# Reading a nanobody interface on a DUF1801 domain-containing protein

The target is a DUF1801 domain-containing protein from Enterococcus.

Target sequence: MYLHADNIDEYIELSYDSELLRKVIQIISSCFPKESPRYFDNGRTFSGIAFGKNPIPTADYEEAGLINIASQKSNISIYFYQFVNGENVFDDYVSRFPKSSVGKGCLRIKNVDFLEKHNEALASAIQSLDK

Starting nanobody, numbered sequentially along the chain: QVQLQESGGGLVQAGGSLRLSCAASRSNGTILGMNWYRQPPGMQRELVATISRRGRIFYADSVKGRFTISRDRARNTVYLQMNSLKPEDTGVYYCNAMARWIGDTDFDEYWGQGTQVTVSS

Every structure and every effect on binding described here is computed, a reasonable guess from a structure prediction model and not a laboratory measurement.

## Arg56→Val

With Arg56→Val in CDR2, the nanobody is more likely to bind, by the model, and the replacement is carried forward. The arginine packs on the target's Asp92 and Tyr93, with a salt bridge to Asp92 and a hydrogen bond to Tyr93. The valine keeps only the packing on Asp92. On contacts alone this looks like a loss. One possible reason is that Arg54 of the binder already pairs with Asp92, so a second arginine crowds positive charge around a single acid.

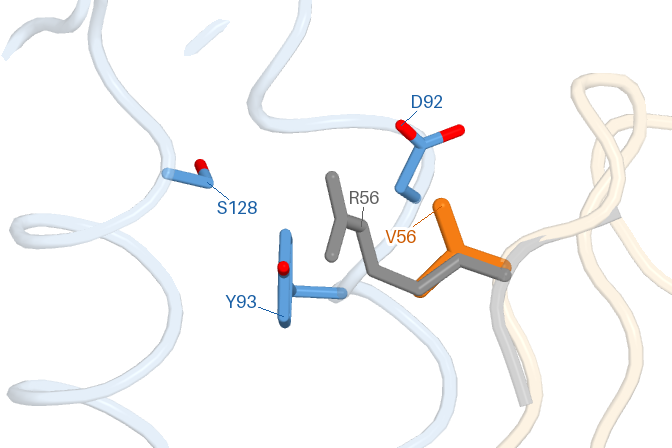
Arg56→Val beside target residues Asp92, Tyr93 and Ser128, with the old side chain in gray, the new one in orange and the target's residues in blue. Each close-up shows one of several predicted models, with close polar atoms joined by dashes; the text counts only contacts that most of the models share.

## Thr50→Asn

Thr50→Asn, also in CDR2, makes binding less likely in the model's view, so the working design keeps its threonine. Thr50 rests lightly against the target's Ser95. Asparagine makes equally light contact with Ser95 and reaches Asp92 and Arg96 as well, yet none of these touches becomes a firm interaction. The larger, more polar side chain may simply fit less well in this spot.

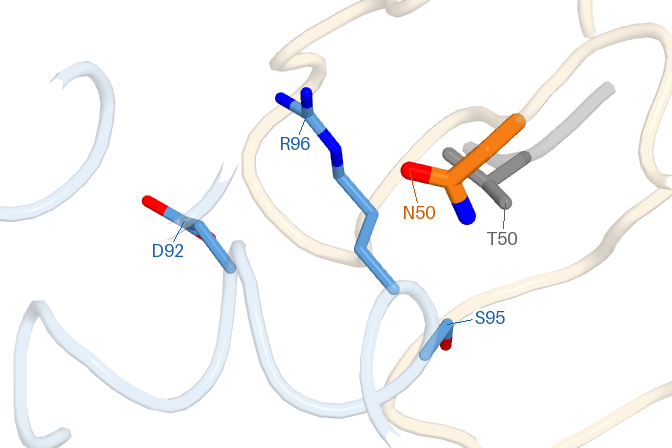
Thr50→Asn near target residues Asp92, Ser95 and Arg96.

## Phe58→Glu / Glu109→Tyr

Phe58→Glu in CDR2 and Glu109→Tyr in CDR3 are tried together, and predicted affinity decreases sharply; neither is kept. Phe58 lies against the target's Arg96, and glutamate replaces that packing with a salt bridge to the same arginine. Tyr109 brushes Val94, Ser95, Phe97 and Lys99, where Glu109 touched only Lys99. Elsewhere, the binder's Asn35 loses its hydrogen bond to Ser95, and Phe107 trades packing on Gly103 for packing on Lys99. Opposite charge at Arg96 evidently does not rescue this variant. The broad aromatic face of Phe58 may matter more there than a charge pair, though the two replacements are not separated.

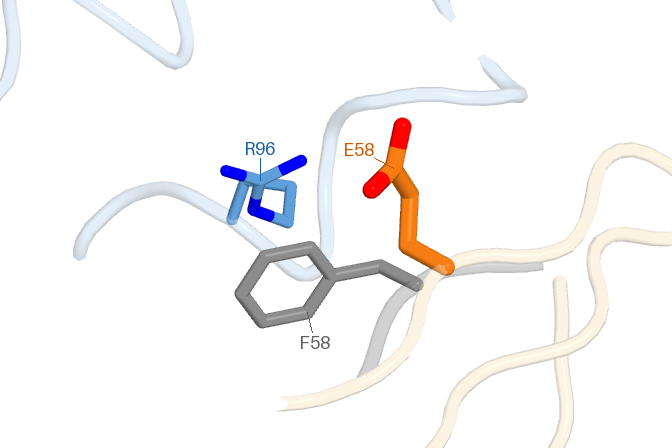
Phe58→Glu facing target residue Arg96.

## Arg53→Gln / Asp106→Arg

The pair Arg53→Gln in CDR2 and Asp106→Arg in CDR3 leaves predicted affinity about level, and the working design stays as it was. Arg53 packs on the target's Glu87 and forms a salt bridge with it, while glutamine only grazes that residue. Asp106 has its own salt bridge, to the target's Arg108, and the arginine that replaces it finds no lasting partner. Two charge pairs disappear with little predicted cost, and the contacts do not show why.

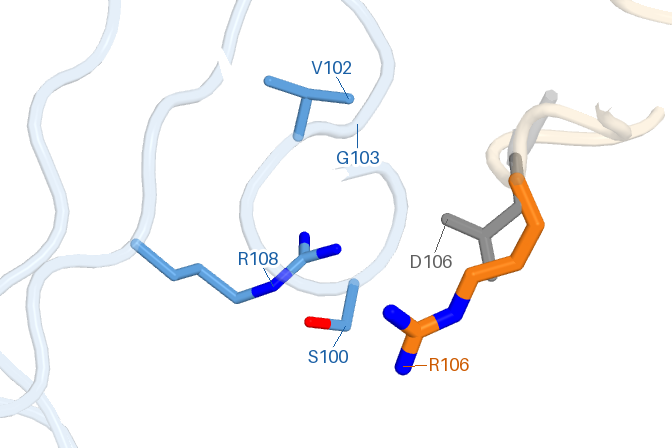
Asp106→Arg near target residues Ser100, Val102, Gly103 and Arg108.

## Thr105→Asp

Thr105→Asp in CDR3 is about as likely to bind as the working design, by the model, and is not adopted. Residue 105 meets the target's Lys104 through a hydrogen bond between the two backbones, and that bond survives. The aspartate side chain also packs on Lys104. A backbone bond depends little on the side chain, which may be why the replacement is tolerated; the added negative charge brings no visible benefit.

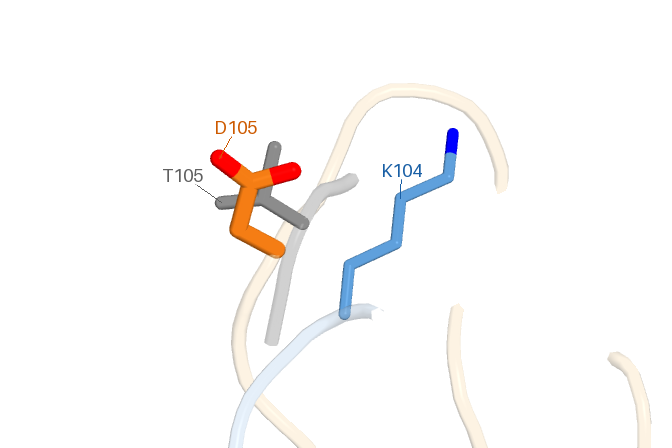
Thr105→Asp beside target residue Lys104.

## Thr105→Glu

Thr105→Glu, one methylene longer than aspartate, also leaves the prediction essentially unchanged, and threonine remains. The backbone bond to Lys104 is again intact, and here the acid's side chain makes no recorded contact of its own. The likely reading is the same: the backbone does the work at this position.

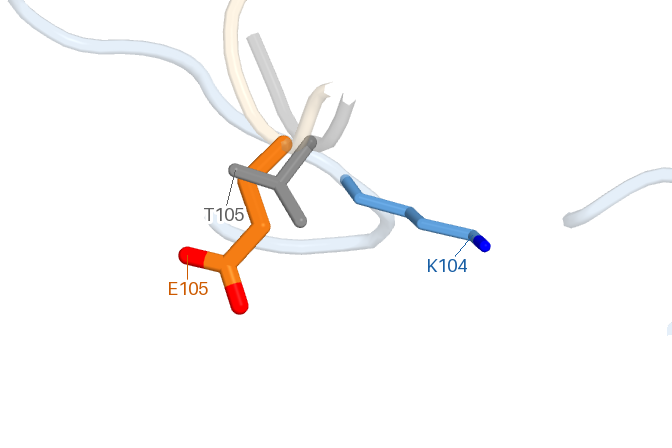
Thr105→Glu beside target residue Lys104.

## Ser52→Thr / Asp108→Ser

Ser52→Thr in CDR2 joined to Asp108→Ser in CDR3 is much less likely to bind, by the model, and both are dropped. Ser52 packs on the target's Asp92 and hydrogen-bonds to it; Asp108 lightly touches Lys99. The model cannot place this variant reliably, so its new contacts cannot be read. Threonine keeps the hydroxyl but adds a methyl group, which may be too much bulk beside Asp92. The loss of Asp108 could contribute too.

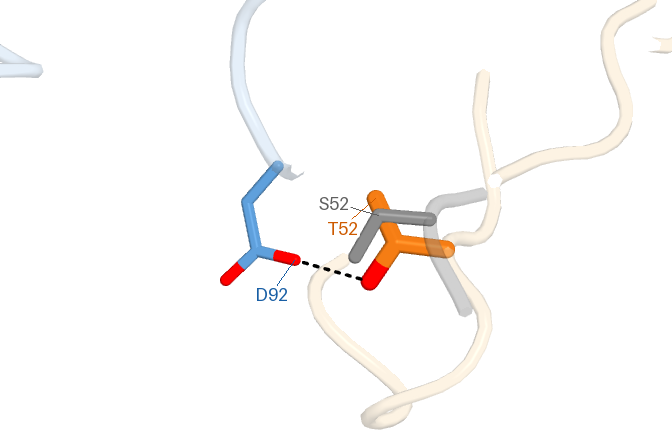
Ser52→Thr near target residue Asp92.

## Arg54→Lys

Arg54→Lys is a single replacement in CDR2 that preserves the positive charge, and predicted affinity falls steeply. Arginine stays. Arg54 packs on the target's Val84 and Asp92 and forms a salt bridge with Asp92. Lysine still packs on Asp92 and gains Glu87, but it loses both the salt bridge and Val84. Charge alone therefore seems insufficient: arginine's larger, flat head group may be what allows it to serve both neighbors at once.

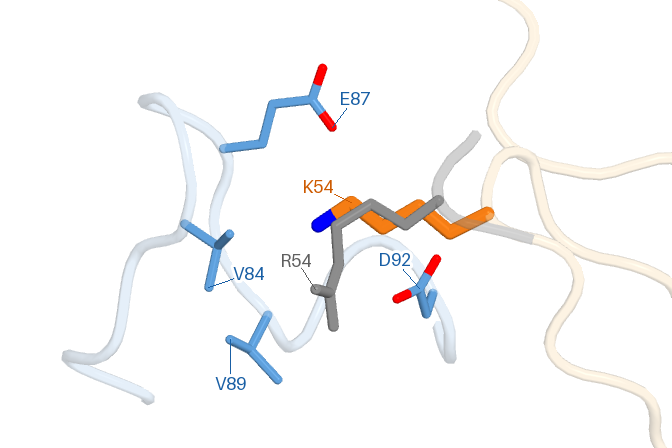
Arg54→Lys among target residues Val84, Glu87, Val89 and Asp92.

## Leu32→Asn / Gly33→Ala

Leu32→Asn and Gly33→Ala, neighbors in CDR1, together make the nanobody more likely to bind, by the model, and both enter the working design. Leu32 packs on the target's Asp91, whereas asparagine hydrogen-bonds to it. Gly33 has no lasting contact; alanine just reaches Ser95. In CDR3, Met98 now packs on Val94 and Arg100 on Lys104. A polar side chain is a more natural partner for an aspartate than a greasy one, which may explain part of the gain, but the share due to each replacement is unknown.

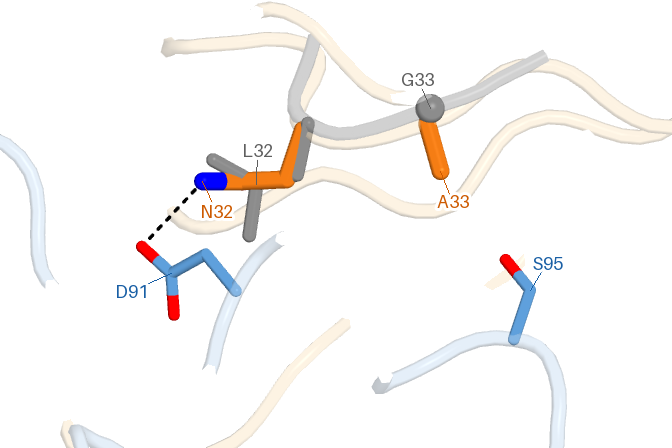
Leu32→Asn and Gly33→Ala near target residues Asp91 and Ser95.

## Asn35→Phe / Phe58→Met

With Asn35→Phe in CDR1 and Phe58→Met in CDR2, predicted affinity drops heavily, and neither replacement is retained. Asn35 hydrogen-bonds to the target's Ser95, and Phe58 packs on Arg96. No trustworthy placement emerges for the variant, so there are no new contacts to compare. Phenylalanine cannot reproduce asparagine's side-chain hydrogen bond, and methionine lacks an aromatic ring; either loss might matter.

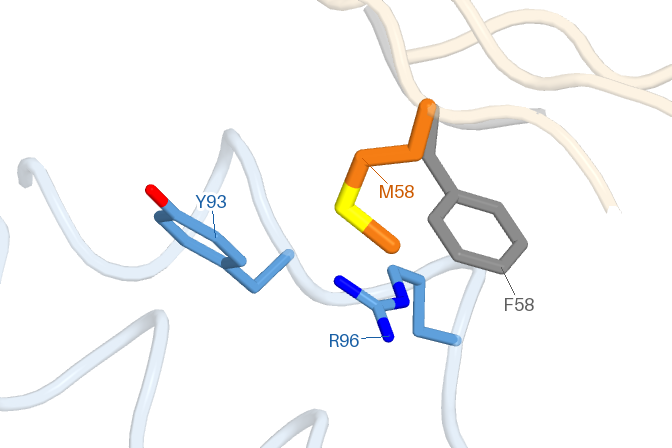
Phe58→Met laid onto the earlier design's pose, near target residues Tyr93 and Arg96.

## Thr50→Arg / Arg54→Lys

Thr50→Arg and Arg54→Lys, both in CDR2, give a variant far less likely to bind, by the model, and the working design is unchanged. Before the change, Thr50 packs on the target's Ser95, while Arg54 packs on Val84, Glu87 and Asp92 and holds its salt bridge to Asp92. The new complex is too uncertain to interpret in detail. Arg54→Lys is costly by itself, so it probably contributes here; what the bulky arginine at 50 adds cannot be isolated.

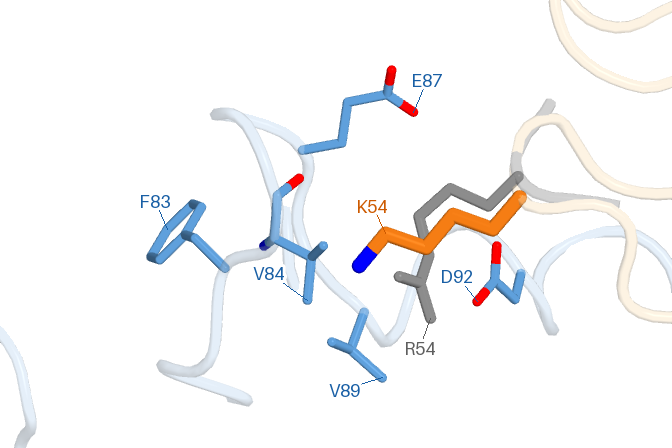
Arg54→Lys laid onto the earlier design's pose, among target residues Phe83, Val84, Glu87, Val89 and Asp92.

## Asn32→His / Ala33→His

Asn32→His and Ala33→His put two histidines side by side in CDR1, and predicted affinity decreases. Asparagine and alanine remain. His32 only skims the target's Asp91, losing the hydrogen bond made by Asn32. His33 is far busier than alanine: it hydrogen-bonds to Ser95 and to the backbones of Asp91 and Asp92, and packs on Asp92, Val94 and Ser95. Meanwhile Met98 loses its packing on Val94. More contacts do not mean a better prediction here, perhaps because the bulk of the histidines disturbs neighboring interactions.

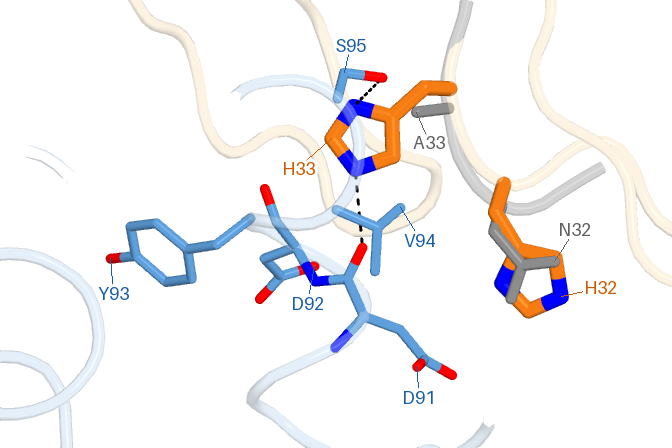
Asn32→His and Ala33→His near target residues Asp91, Asp92, Tyr93, Val94 and Ser95.

## Ser52→Gly / Phe107→Trp

Ser52→Gly in CDR2 plus Phe107→Trp in CDR3 is much less likely to bind, by the model, and is set aside. Glycine leaves only a faint contact with the target's Asp92 in place of serine's packing and hydrogen bond. Tryptophan keeps phenylalanine's packing on Val94, Val102 and Gly103, adds Asp91, and hydrogen-bonds to the backbone of Gly103. Nearby, the backbones of Arg53 and Arg54 gain hydrogen bonds to Asp92, and Val56 gains packing on Tyr93, while Arg54 no longer packs on Glu87. The missing serine hydroxyl is a plausible culprit, but the larger ring at 107 cannot be cleared.

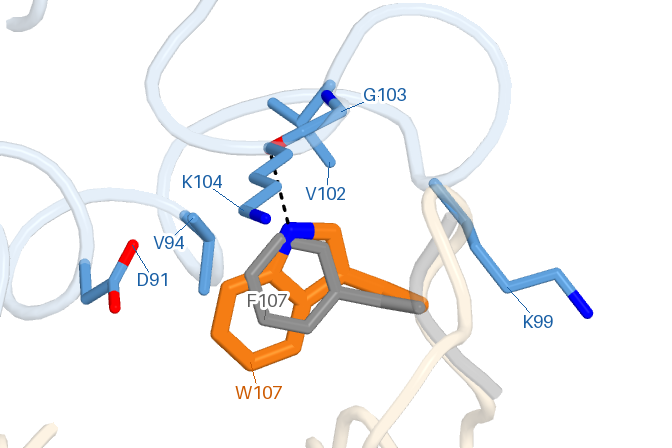
Phe107→Trp among target residues Asp91, Val94, Lys99, Val102, Gly103 and Lys104.

## Phe107→Leu

Phe107→Leu, tested alone, lowers predicted affinity, so phenylalanine stays. Leucine still packs on the target's Val94 and its backbone hydrogen-bonds to Lys99, but packing on Val102 and Gly103 is gone. Around it, Met98 picks up Ser95, Arg100 lets go of Lys104, and Thr105 exchanges its backbone bond to Lys104 for packing. The smaller, non-aromatic side chain probably covers too little of this patch.

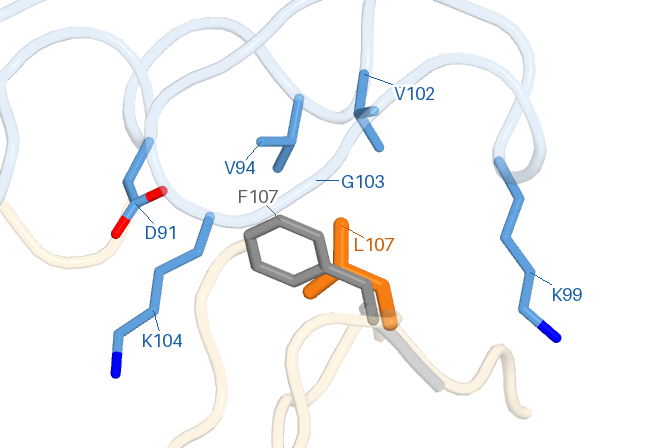
Phe107→Leu among target residues Asp91, Val94, Lys99, Val102, Gly103 and Lys104.

## Met98→Arg / Thr105→Asn

Met98→Arg and Thr105→Asn, both in CDR3, raise predicted affinity together and are carried forward. Met98 packs on the target's Val94. The arginine side chain instead hydrogen-bonds to the backbones of Val94 and Phe97 and packs on Lys99. Asn105 preserves the backbone bond to Lys104. Arginine's capacity for several hydrogen bonds may account for the gain, especially as other replacements at 105 change little, but the pair is not tested separately.

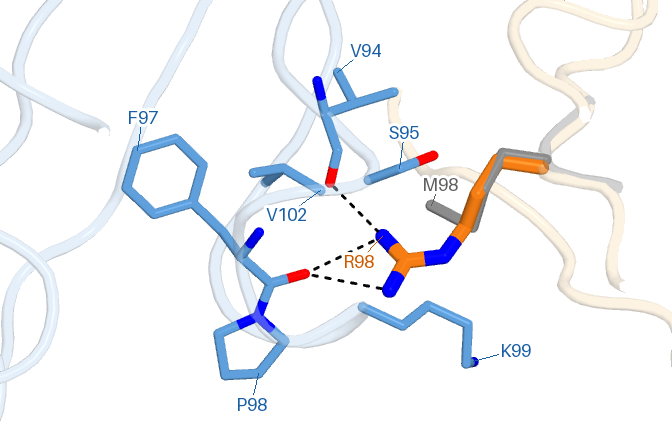
Met98→Arg among target residues Val94, Ser95, Phe97, Pro98, Lys99 and Val102.

## Arg54→Met / Asp106→Met

Arg54→Met in CDR2 and Asp106→Met in CDR3 make binding less likely, by the model, and are not kept. Met54 packs on the target's Asp92 but has no charge to pair with it, and contacts with Val84 and Glu87 vanish. Met106 loses the salt bridge to Arg108. The whole pose also shifts: Asn32 loses its bond to Asp91, Thr50 its packing on Ser95 and Arg53 its packing on Glu87, although Arg98 adds a bond to the backbone of Asp91. Losing the charge at 54 is a likely factor, not a proven one.

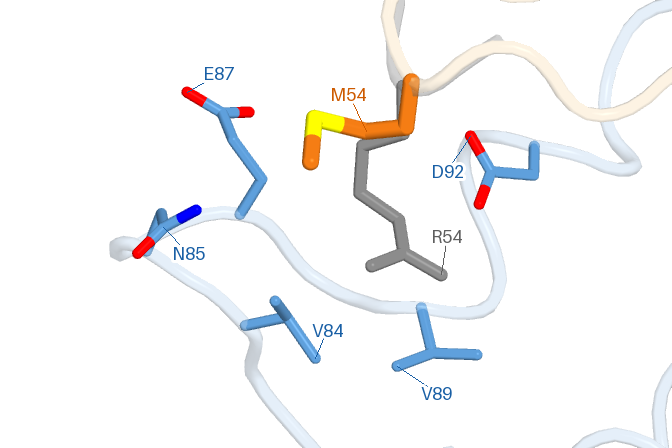
Arg54→Met among target residues Val84, Asn85, Glu87, Val89 and Asp92.

## Arg100→Asn

Arg100→Asn in CDR3 leaves predicted affinity about the same, and arginine is retained. Arg100 packs on the target's Lys104 despite their like charges; asparagine barely meets it. Phe107 gains packing on Lys104, while Asn32 loses its hydrogen bond to Asp91. Relief from the like-charge pairing may offset the lost contacts.

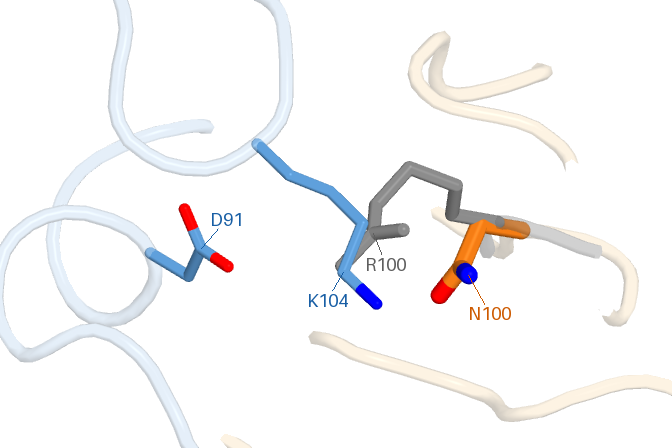
Arg100→Asn near target residues Asp91 and Lys104.

## The best design

The overall best is the working design that carries Arg56→Val, Leu32→Asn, Gly33→Ala, Met98→Arg and Thr105→Asn. By the model, it is far more likely to bind than the starting nanobody.

Final nanobody sequence: QVQLQESGGGLVQAGGSLRLSCAASRSNGTINAMNWYRQPPGMQRELVATISRRGVIFYADSVKGRFTISRDRARNTVYLQMNSLKPEDTGVYYCNARARWIGDNDFDEYWGQGTQVTVSS

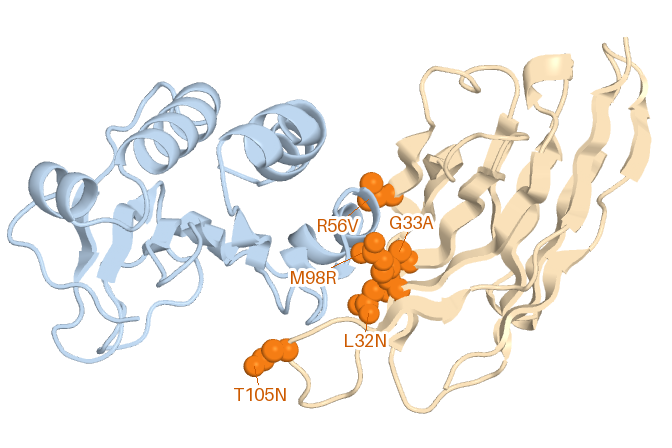
The whole final complex, with the target in pale blue, the binder in pale orange and the side chains that differ from the start as orange spheres.

## What this target wants from a binder

The predictions most clearly favor arginine at binder position 54, facing the target's Asp92, Val84 and Glu87. Lysine alone is a large step down, so matching charge is not enough. They also favor phenylalanine at 107, over Val94, Val102 and Gly103, where leucine is too small; tryptophan remains unresolved because it came with a change at 52.

Around Asp92 and Ser95, small side chains look best. Threonine at 50 is preferred to asparagine, and serine at 52 appears valuable, though both of its replacements had partners. Phenylalanine at 58, against Arg96, and asparagine at 35, bonded to Ser95, come with the same caution. At 56, valine is favored over arginine.

Asparagine at 32, small alanine at 33 and arginine at 98 all belong to favored combinations, offering polar contacts to Asp91 and to the backbones of Val94 and Phe97. Position 105 tolerates varied side chains while its backbone holds Lys104, and position 100 accepts asparagine. The salt bridges of 53 and 106 look dispensable when removed together.

What to avoid, on these predictions, is bulk at 33 or 50, a lysine standing in for Arg54, and the assumption that an extra contact or salt bridge must help.